# A nanobody against an HPt domain from Flavobacteriales

The nanobody covers a largely helical surface of an HPt domain-containing protein from Flavobacteriales. Aromatic and aliphatic side chains form a nonpolar patch there, bordered by polar groups and an acidic loop. All structures and binding outcomes described here are computed predictions, not measurements.

Target: MEMHPRFDQYDAIFGDDPQAYQEFLEALEATLIKSKRNLLEAAAAQDWNVISATRHSLKPTMTLLGAEPVNDLLHQWRPSMSALDPSALDAMLSLVLDAIADKKAKTA

Starting nanobody: QVQLQESGGGLVQAGGSLRLSCVASGRTISTDAVVWFRQAPGKERKFVAAILLEMPESAESVKGRFTISRDNAKNTVHLQMNSLKPEDTAVYYCHSKDLGTGAKYWGKGTQVTVSS

Here is the predicted structure of the unmutated complex.
């Protein structure tokens, strides 16, 4: 498991406008914090409607960031499982959020 | 040739609403990253909202008031702007990026003026 979030697609969109880039990254960070919270809570509750909706909405962002291990882990989750262990997901999304925070500091 | 055309700008009172459209011709933008930017005179261009594949994202200053959406049947991206404030006054630009080729496109902009 090796995951290094990449910002090259966002650099191409925002790279010549550092203030706009900062604002986008702040918005993205806030959205991902909420999505992580929603996923962890839904996993504990076995709420498959929320799990399915949230993994669907995260997939494009994780793809653009090159964070495919998140998509792979969420794909492995199935309703037939008797329990979900969200610890790997928590760690991966925290790593993505750390990368975004670092990118925000460097883009300023 | 590829063109992005913004429309829907104008003069509106504070508290009012406008709906901007960005219509593409010459290519399909359904899988593009599409971003609305705005620029007030003498100010830096600012991010307003983006729809990256299927995930919308709005700047914190407009979150809850502005909603970006995509209508792929009409090859169009919209920006619904509610509860407008004088600080929203700017030229609004549509920008798209083909995520496969990296090609970038800009519209010419549409003026939004919010009077107090």
């Amino acid at each position: 498991m090796e995951m290094h979030p990449r910002f090259d697609q966002y650099d191409a969109i925002f790279g010549d406008d550092p203030q706009a880039y900062q604002e986008f990254l702040e918005a993205l960070e806030a959205t991902l914090i909420k999505s992580k919270r929603n996923l962890l809570e839904a996993a504990a509750a076995q709420d498959w409607n929320v799990i399915s909706a949230t993994r669907h909405s995260l997939k494009p962002t994780m793809t653009l960031l090159g964070a495919e291990p998140v998509n792979d882990l969420l794909h492995q989750w199935r309703p037939s499982m008797s329990a979900l262990d969200p610890s790997a997901l928590d760690a991966m999304l925290s790593l993505v959020l750390d990368a975004i925070a670092d990118k925000k500091a460097k883009t300023a | 040739q590829v063109q992005l055309q913004e429309s829907g700008g104008g003069l509106v009172q504070a508290g009012g609403s406008l709906r901007l459209s960005c219509v593409a011709s010459g290519r399909t933008i359904s899988t593009d990253a599409v971003v609305w930017f705005r620029q007030a005179p003498g100010k830096e261009r600012k991010f307003v909202a983006a729809i990256l594949l299927e995930m919308p994202e709005s700047a914190e200053s407009v979150k809850g008031r502005f909603t970006i959406s995509r209508d792929n049947a009409k090859n169009t991206v919209h920006l619904q702007m509610n509860s407008l404030k004088p600080e929203d006054t700017a030229v609004y630009y549509c920008h798209s990026k083909d995520l496969g080729t990296g090609a970038k496109y800009w519209g010419k902009g549409t003026q939004v003026t919010v009077s107090s």

The target's patch includes Y10, I13, F14, F24, L28 and L64, and its loop carries D16 and D17. Nanobody positions are numbered sequentially, without an antibody numbering scheme. Each variant mutates the incumbent, the best design so far, and is compared with it.

## 1. Positions 35 and 55

With V to F at position 35 in CDR1 and M to L at position 55 in CDR2, predicted binding is essentially unchanged. The new ring meets the target's F14, as valine does. The branched leucine gives up methionine's contact with the target's T31 and only grazes S57 and T61. Neither mutation is kept.

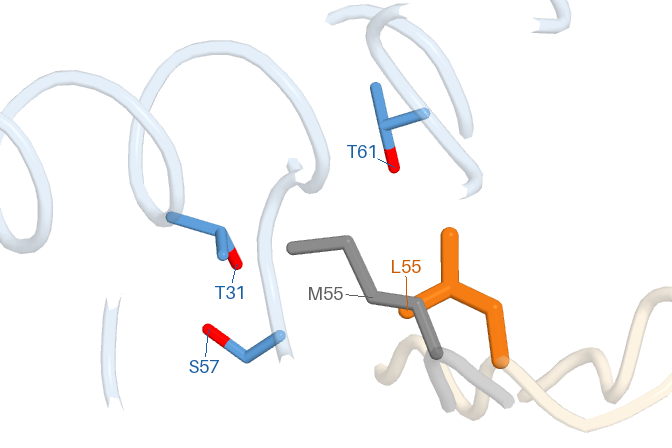
M to L at position 55, with the old side chain gray, the new one orange, and target residues T31, S57 and T61 blue. The close-ups each come from a single predicted structure, whose polar contacts are dashed; the text follows the consensus of the predictions, so the two can differ.

## 2. Positions 33 and 58

Combining A to G at position 33 in CDR1 with S to A at position 58 in CDR2 improves predicted binding. Glycine loses most of alanine's contact with the target's I13, while position 58 still just brushes its A27. The binder's M55 gains contact with the target's F24, which may help, though neither mutation can be credited alone. This becomes the incumbent.

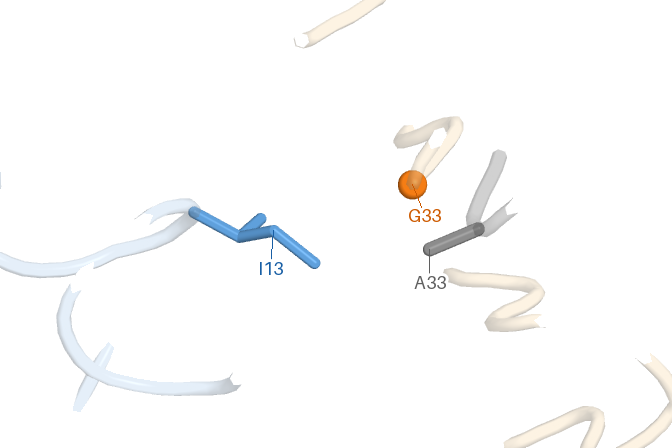
A to G at position 33, beside target I13.

## 3. Position 52

The variant with L to Y at position 52 in CDR2 is predicted to bind far worse. Leucine nestles among the target's Y10, I13 and F24. Tyrosine keeps I13 and reaches L64 but loses those aromatic partners, and the binder's M55 leaves F24. The rigid ring probably fits this space poorly. Leucine stays.

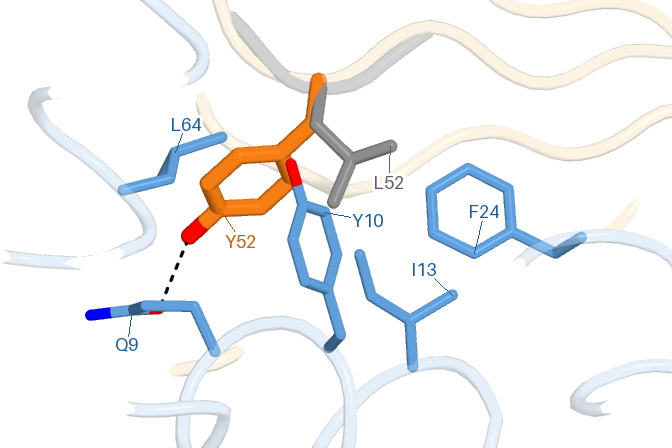
L to Y at position 52, among target Q9, Y10, I13, F24 and L64.

## 4. Positions 50 and 104

A to P at position 50 in CDR2, with K to R at position 104 in CDR3, sharply reduces predicted binding. In the incumbent, alanine lightly touches the target's F14 and lysine forms a salt bridge with its D16. The variant has no reliable modelled placement. Proline may distort the backbone, but the mutations cannot be separated, and both are dropped.

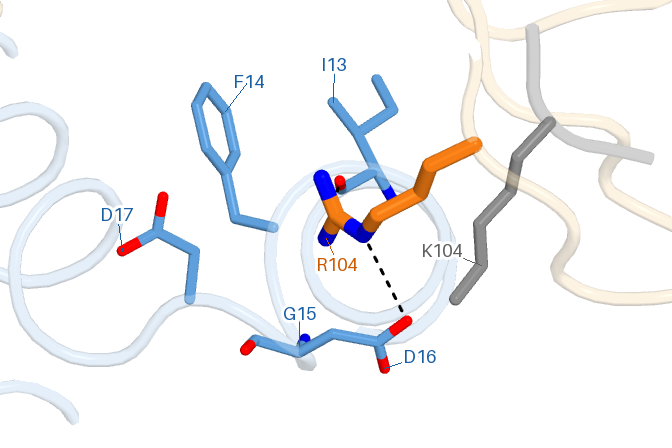
K to R at position 104, near target residues I13 through D17.

## 5. Position 57

Predicted binding is greatly reduced by E to D at position 57 in CDR2. Glutamate lies along the target's F24, A27 and L28 and hydrogen-bonds to T31. Aspartate has the same charge on a shorter chain, and the complex can no longer be modelled with confidence. Charge alone appears insufficient, and glutamate stays.

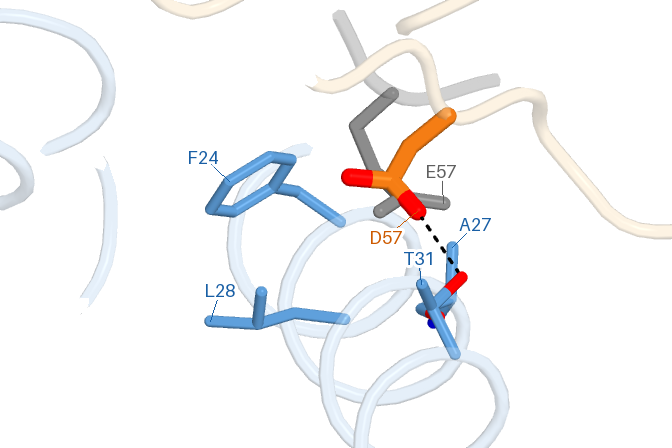
E to D at position 57, with target F24, A27, L28 and T31.

## 6. Position 104

With K to S at position 104, the nanobody is predicted to bind better. Lysine's salt bridge to the target's D16 disappears, and serine finds no lasting partner. The contacts do not explain the gain, although exposed salt bridges often contribute little because water competes for the charges. Serine joins the incumbent.

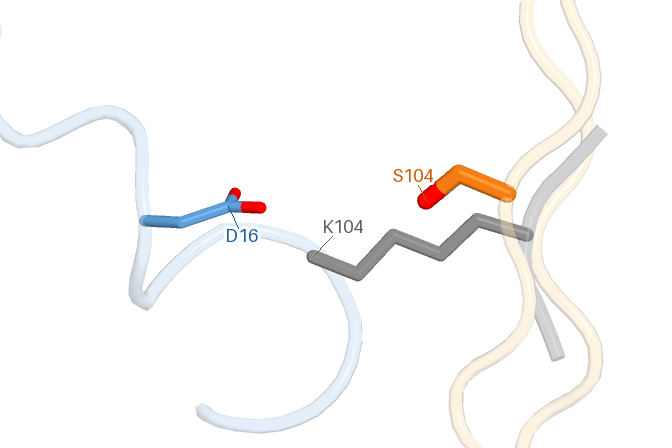
K to S at position 104, near target D16.

## 7. Position 52

L to R at position 52 leaves predicted binding much reduced. Leucine's nonpolar contacts with the target's Y10, I13 and F24 give way to an uncertain placement of the whole nanobody. A long, charged side chain is probably costly to bury among these residues. The incumbent stands.

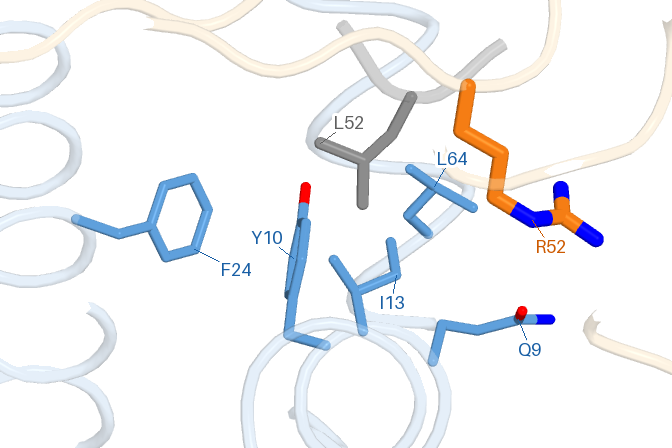
L to R at position 52, among target Q9, Y10, I13, F24 and L64.

## 8. Position 57

The variant carrying E to Q at position 57 is predicted to bind much worse. The nanobody docks differently, and glutamine retains the target's F24 but loses A27, L28 and the hydrogen bond to T31. Since glutamine matches glutamate in length, the carboxylate itself seems to matter. The mutation is discarded.

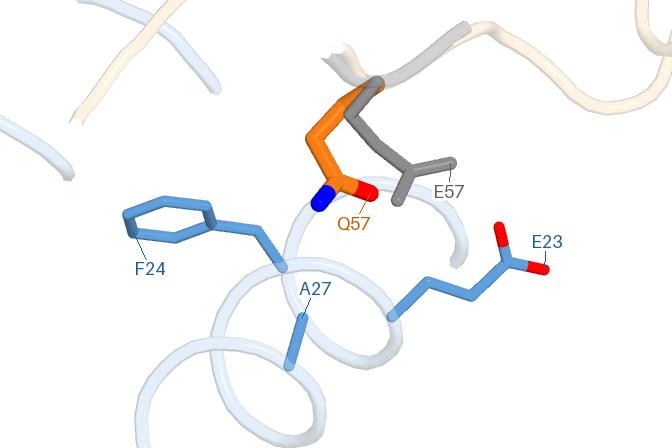
E to Q at position 57, with the old binder laid onto the new pose, near target E23, F24 and A27.

## 9. Positions 28 and 52

Predicted binding is improved by T to S at position 28 in CDR1 together with L to I at position 52. Position 28 makes no persistent contact before or after. Isoleucine preserves leucine's contacts with the target's Y10, I13 and F24 and adds L64. A better nonpolar fit is plausible, though it is not tested alone. Both mutations are carried forward.

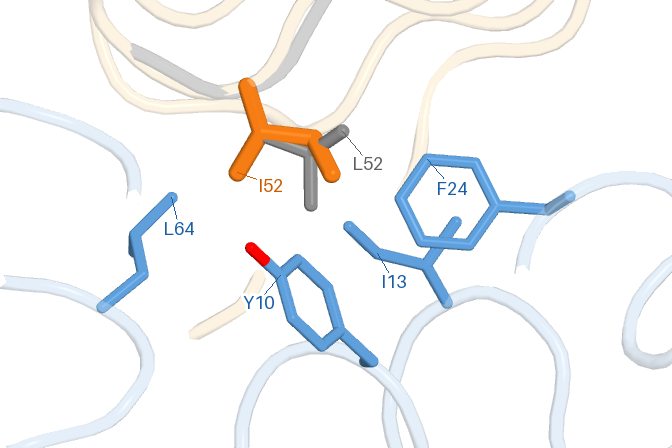
L to I at position 52, among target Y10, I13, F24 and L64.

## 10. Positions 33 and 100

G to A at position 33, with G to P at position 100 in CDR3, leaves predicted binding about level. Alanine restores contact with the target's I13, while position 100 remains uninvolved. Framework residues gain contacts with the target's D17 and E23, but the binder's M55 loses F24 and T61, and its E57 loses L28. These shifts may cancel. Both glycines stay.

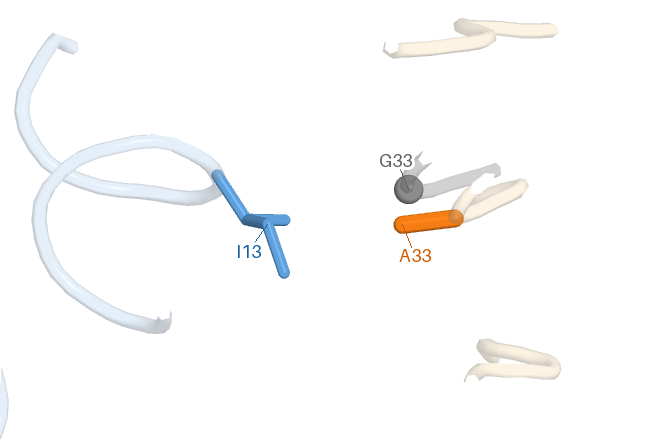
G to A at position 33, beside target I13.

## 11. Position 54

After E to R at position 54 in CDR2, the design is predicted to bind worse. Arginine keeps glutamate's contact with the target's P60 and also lies against H56, hydrogen-bonding to its side chain and backbone. These additions do not explain the decline, though placing a positive charge near the target's K59 might. Glutamate is retained.

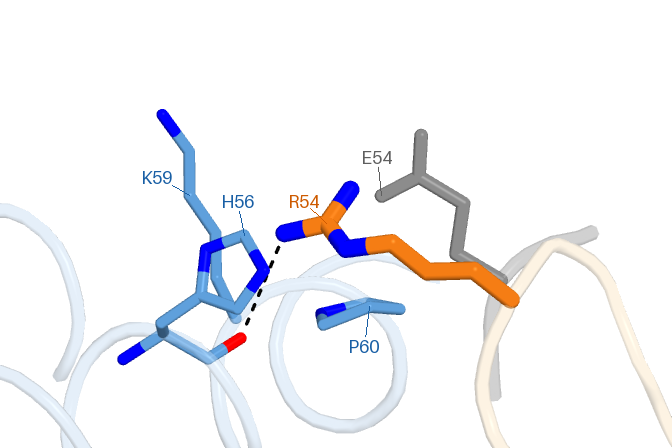
E to R at position 54, near target H56, K59 and P60.

## 12. Position 53

L to G at position 53 in CDR2 makes no appreciable difference to predicted binding. Leucine only skims the target's L64, and glycine loses even that, suggesting that this side chain contributes little. The incumbent keeps leucine.

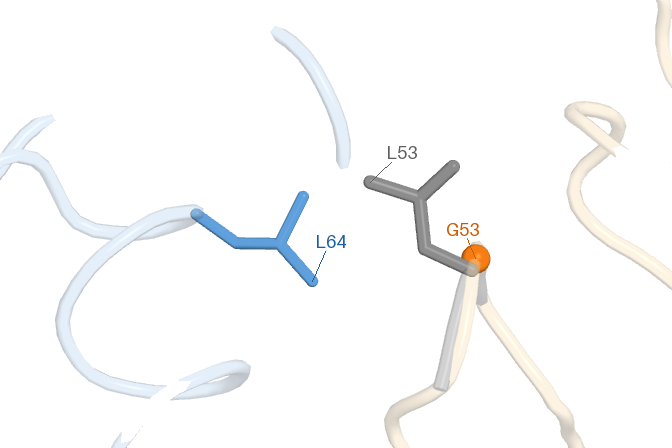
L to G at position 53, near target L64.

## 13. Positions 54 and 57

Pairing E to R at position 54 with E to D at position 57 greatly reduces predicted binding. Arginine again engages the target's H56 and P60, and here aspartate keeps glutamate's partners, including the hydrogen bond to T31. Nearby contacts rearrange: among other shifts, the binder's I52 loses L64, its M55 trades F24 for T31, and its K63 loses a hydrogen bond to the backbone of A27. The shorter acid may reach its partners at its neighbors' expense. Each mutation is also unfavorable alone, and neither is kept.

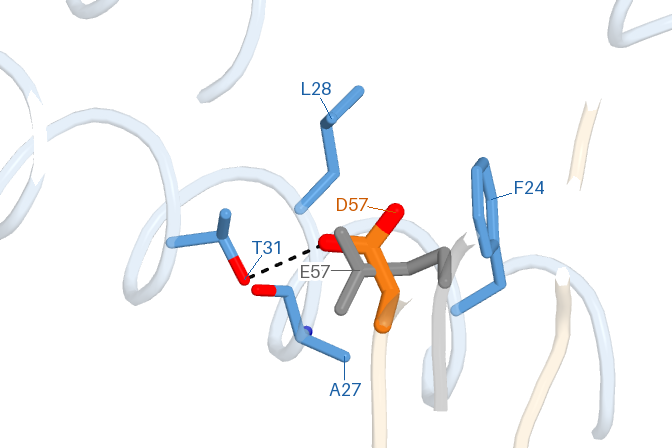
E to D at position 57, with target F24, A27, L28 and T31.

## 14. Position 56

With P to T at position 56 in CDR2, predicted binding is improved. Neither residue makes sustained contact with the target. However, the binder's adjacent M55 gains the target's Y10, while its I52 releases F24. Removing proline's backbone constraint may let the loop settle more favorably. This variant becomes the incumbent.

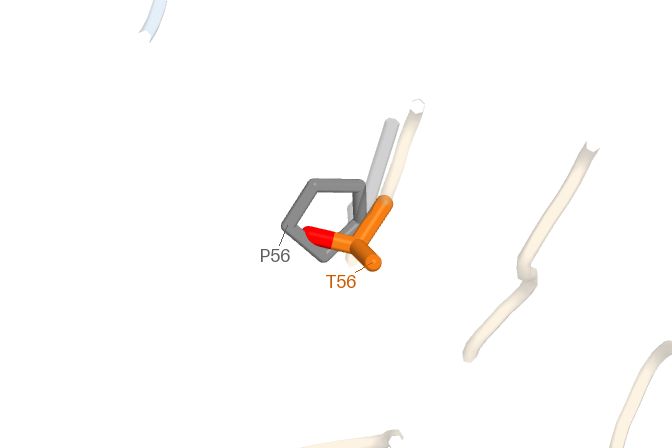
P to T at position 56, with no target residue close enough to be drawn.

## 15. Position 97

K to L at position 97 in CDR3 gives a variant predicted to bind worse. Lysine rests against the target's A12, hydrogen-bonds to its backbone and forms a salt bridge with D16. Leucine touches A12 and I13 but can make neither polar interaction, which probably accounts for the loss. Lysine stays.

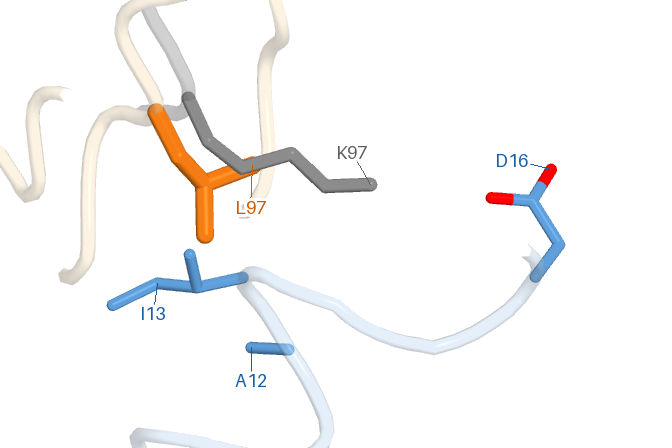
K to L at position 97, with target A12, I13 and D16.

## 16. Position 58

Predicted binding holds steady with A to S at position 58. Both small side chains make only glancing contact with the target's A27, so the hydroxyl seems to matter little. Alanine remains.

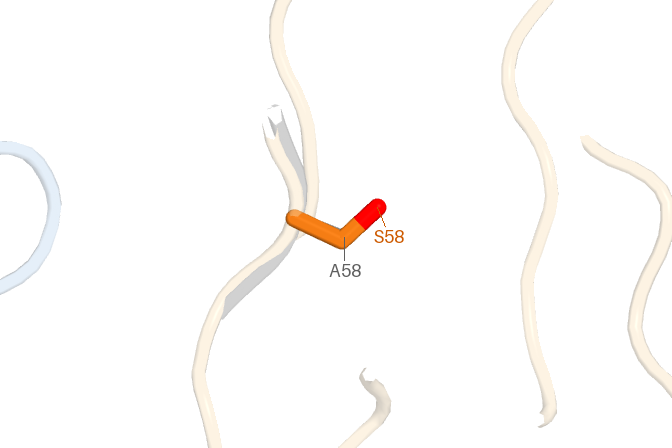
A to S at position 58, with no target residue close enough to be drawn.

## 17. Positions 52 and 58

I to F at position 52, together with A to S at position 58, reduces predicted binding. Phenylalanine keeps isoleucine's contacts with the target's Y10, I13 and L64 and adds F14 and F24, while serine stays marginal beside A27. Because serine alone is neutral, the ring is the likely cause, perhaps through crowding. Neither mutation is adopted.

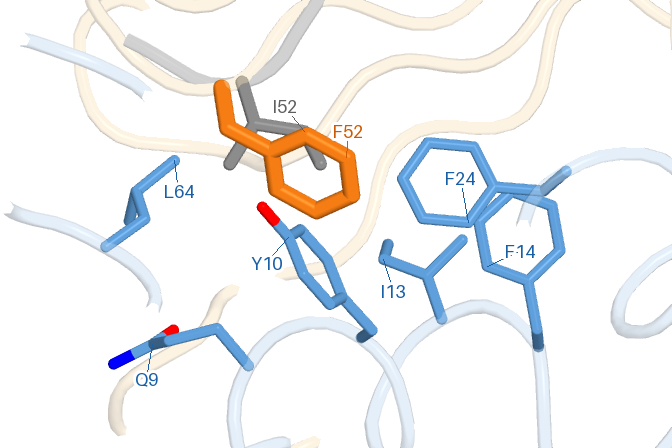
I to F at position 52, among target Q9, Y10, I13, F14, F24 and L64.

## The resulting design

Variant 14 is the best overall. It carries S28, G33, I52, T56, A58 and S104, has a confidently modelled interface, and is predicted to bind far better than the starting nanobody.

Final nanobody: QVQLQESGGGLVQAGGSLRLSCVASGRSISTDGVVWFRQAPGKERKFVAAIILEMTEAAESVKGRFTISRDNAKNTVHLQMNSLKPEDTAVYYCHSKDLGTGASYWGKGTQVTVSS

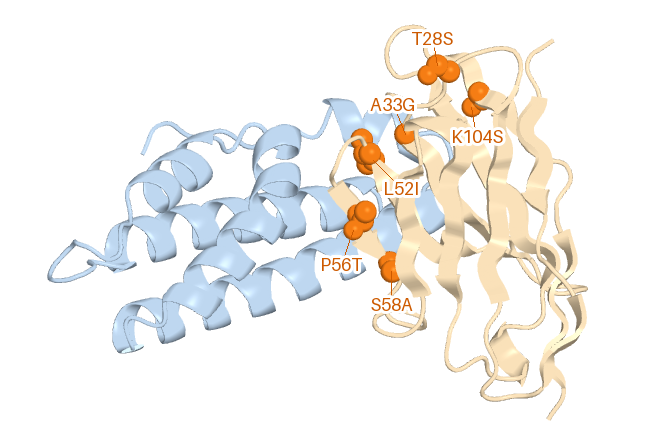
The final complex, with the target pale blue, the binder pale orange, and side chains that differ from the start as orange spheres.

## What this target wants

The predictions favor nonpolar cover for the target's central patch. The binder's I52 meets Y10, I13 and L64, and its flexible M55 spans Y10, F24, P60, T61 and L64. Binder residues V35, F37, F47 and L99 extend this cover across I13, F14, A20 and F24. Position 52 is best served by a medium-sized aliphatic side chain.

Around the patch, the predictions favor particular polar groups. Binder position 57 needs glutamate, apparently for both its length and its carboxylate, beside the target's T31. Position 97 favors lysine, which links the target's A12 backbone and D16. In the framework, R45 and K46 pair with the target's D17 and E23, and K63 hydrogen-bonds to A27 and T31, though these binder positions are never varied. Just outside the interface, threonine is preferred to proline at binder position 56, and serine to lysine at 104.

The binder substitutions to avoid are aromatic rings or arginine at 52, aspartate or glutamine at 57, arginine at 54 and leucine at 97. Added contacts alone are a poor guide to predicted binding on this surface.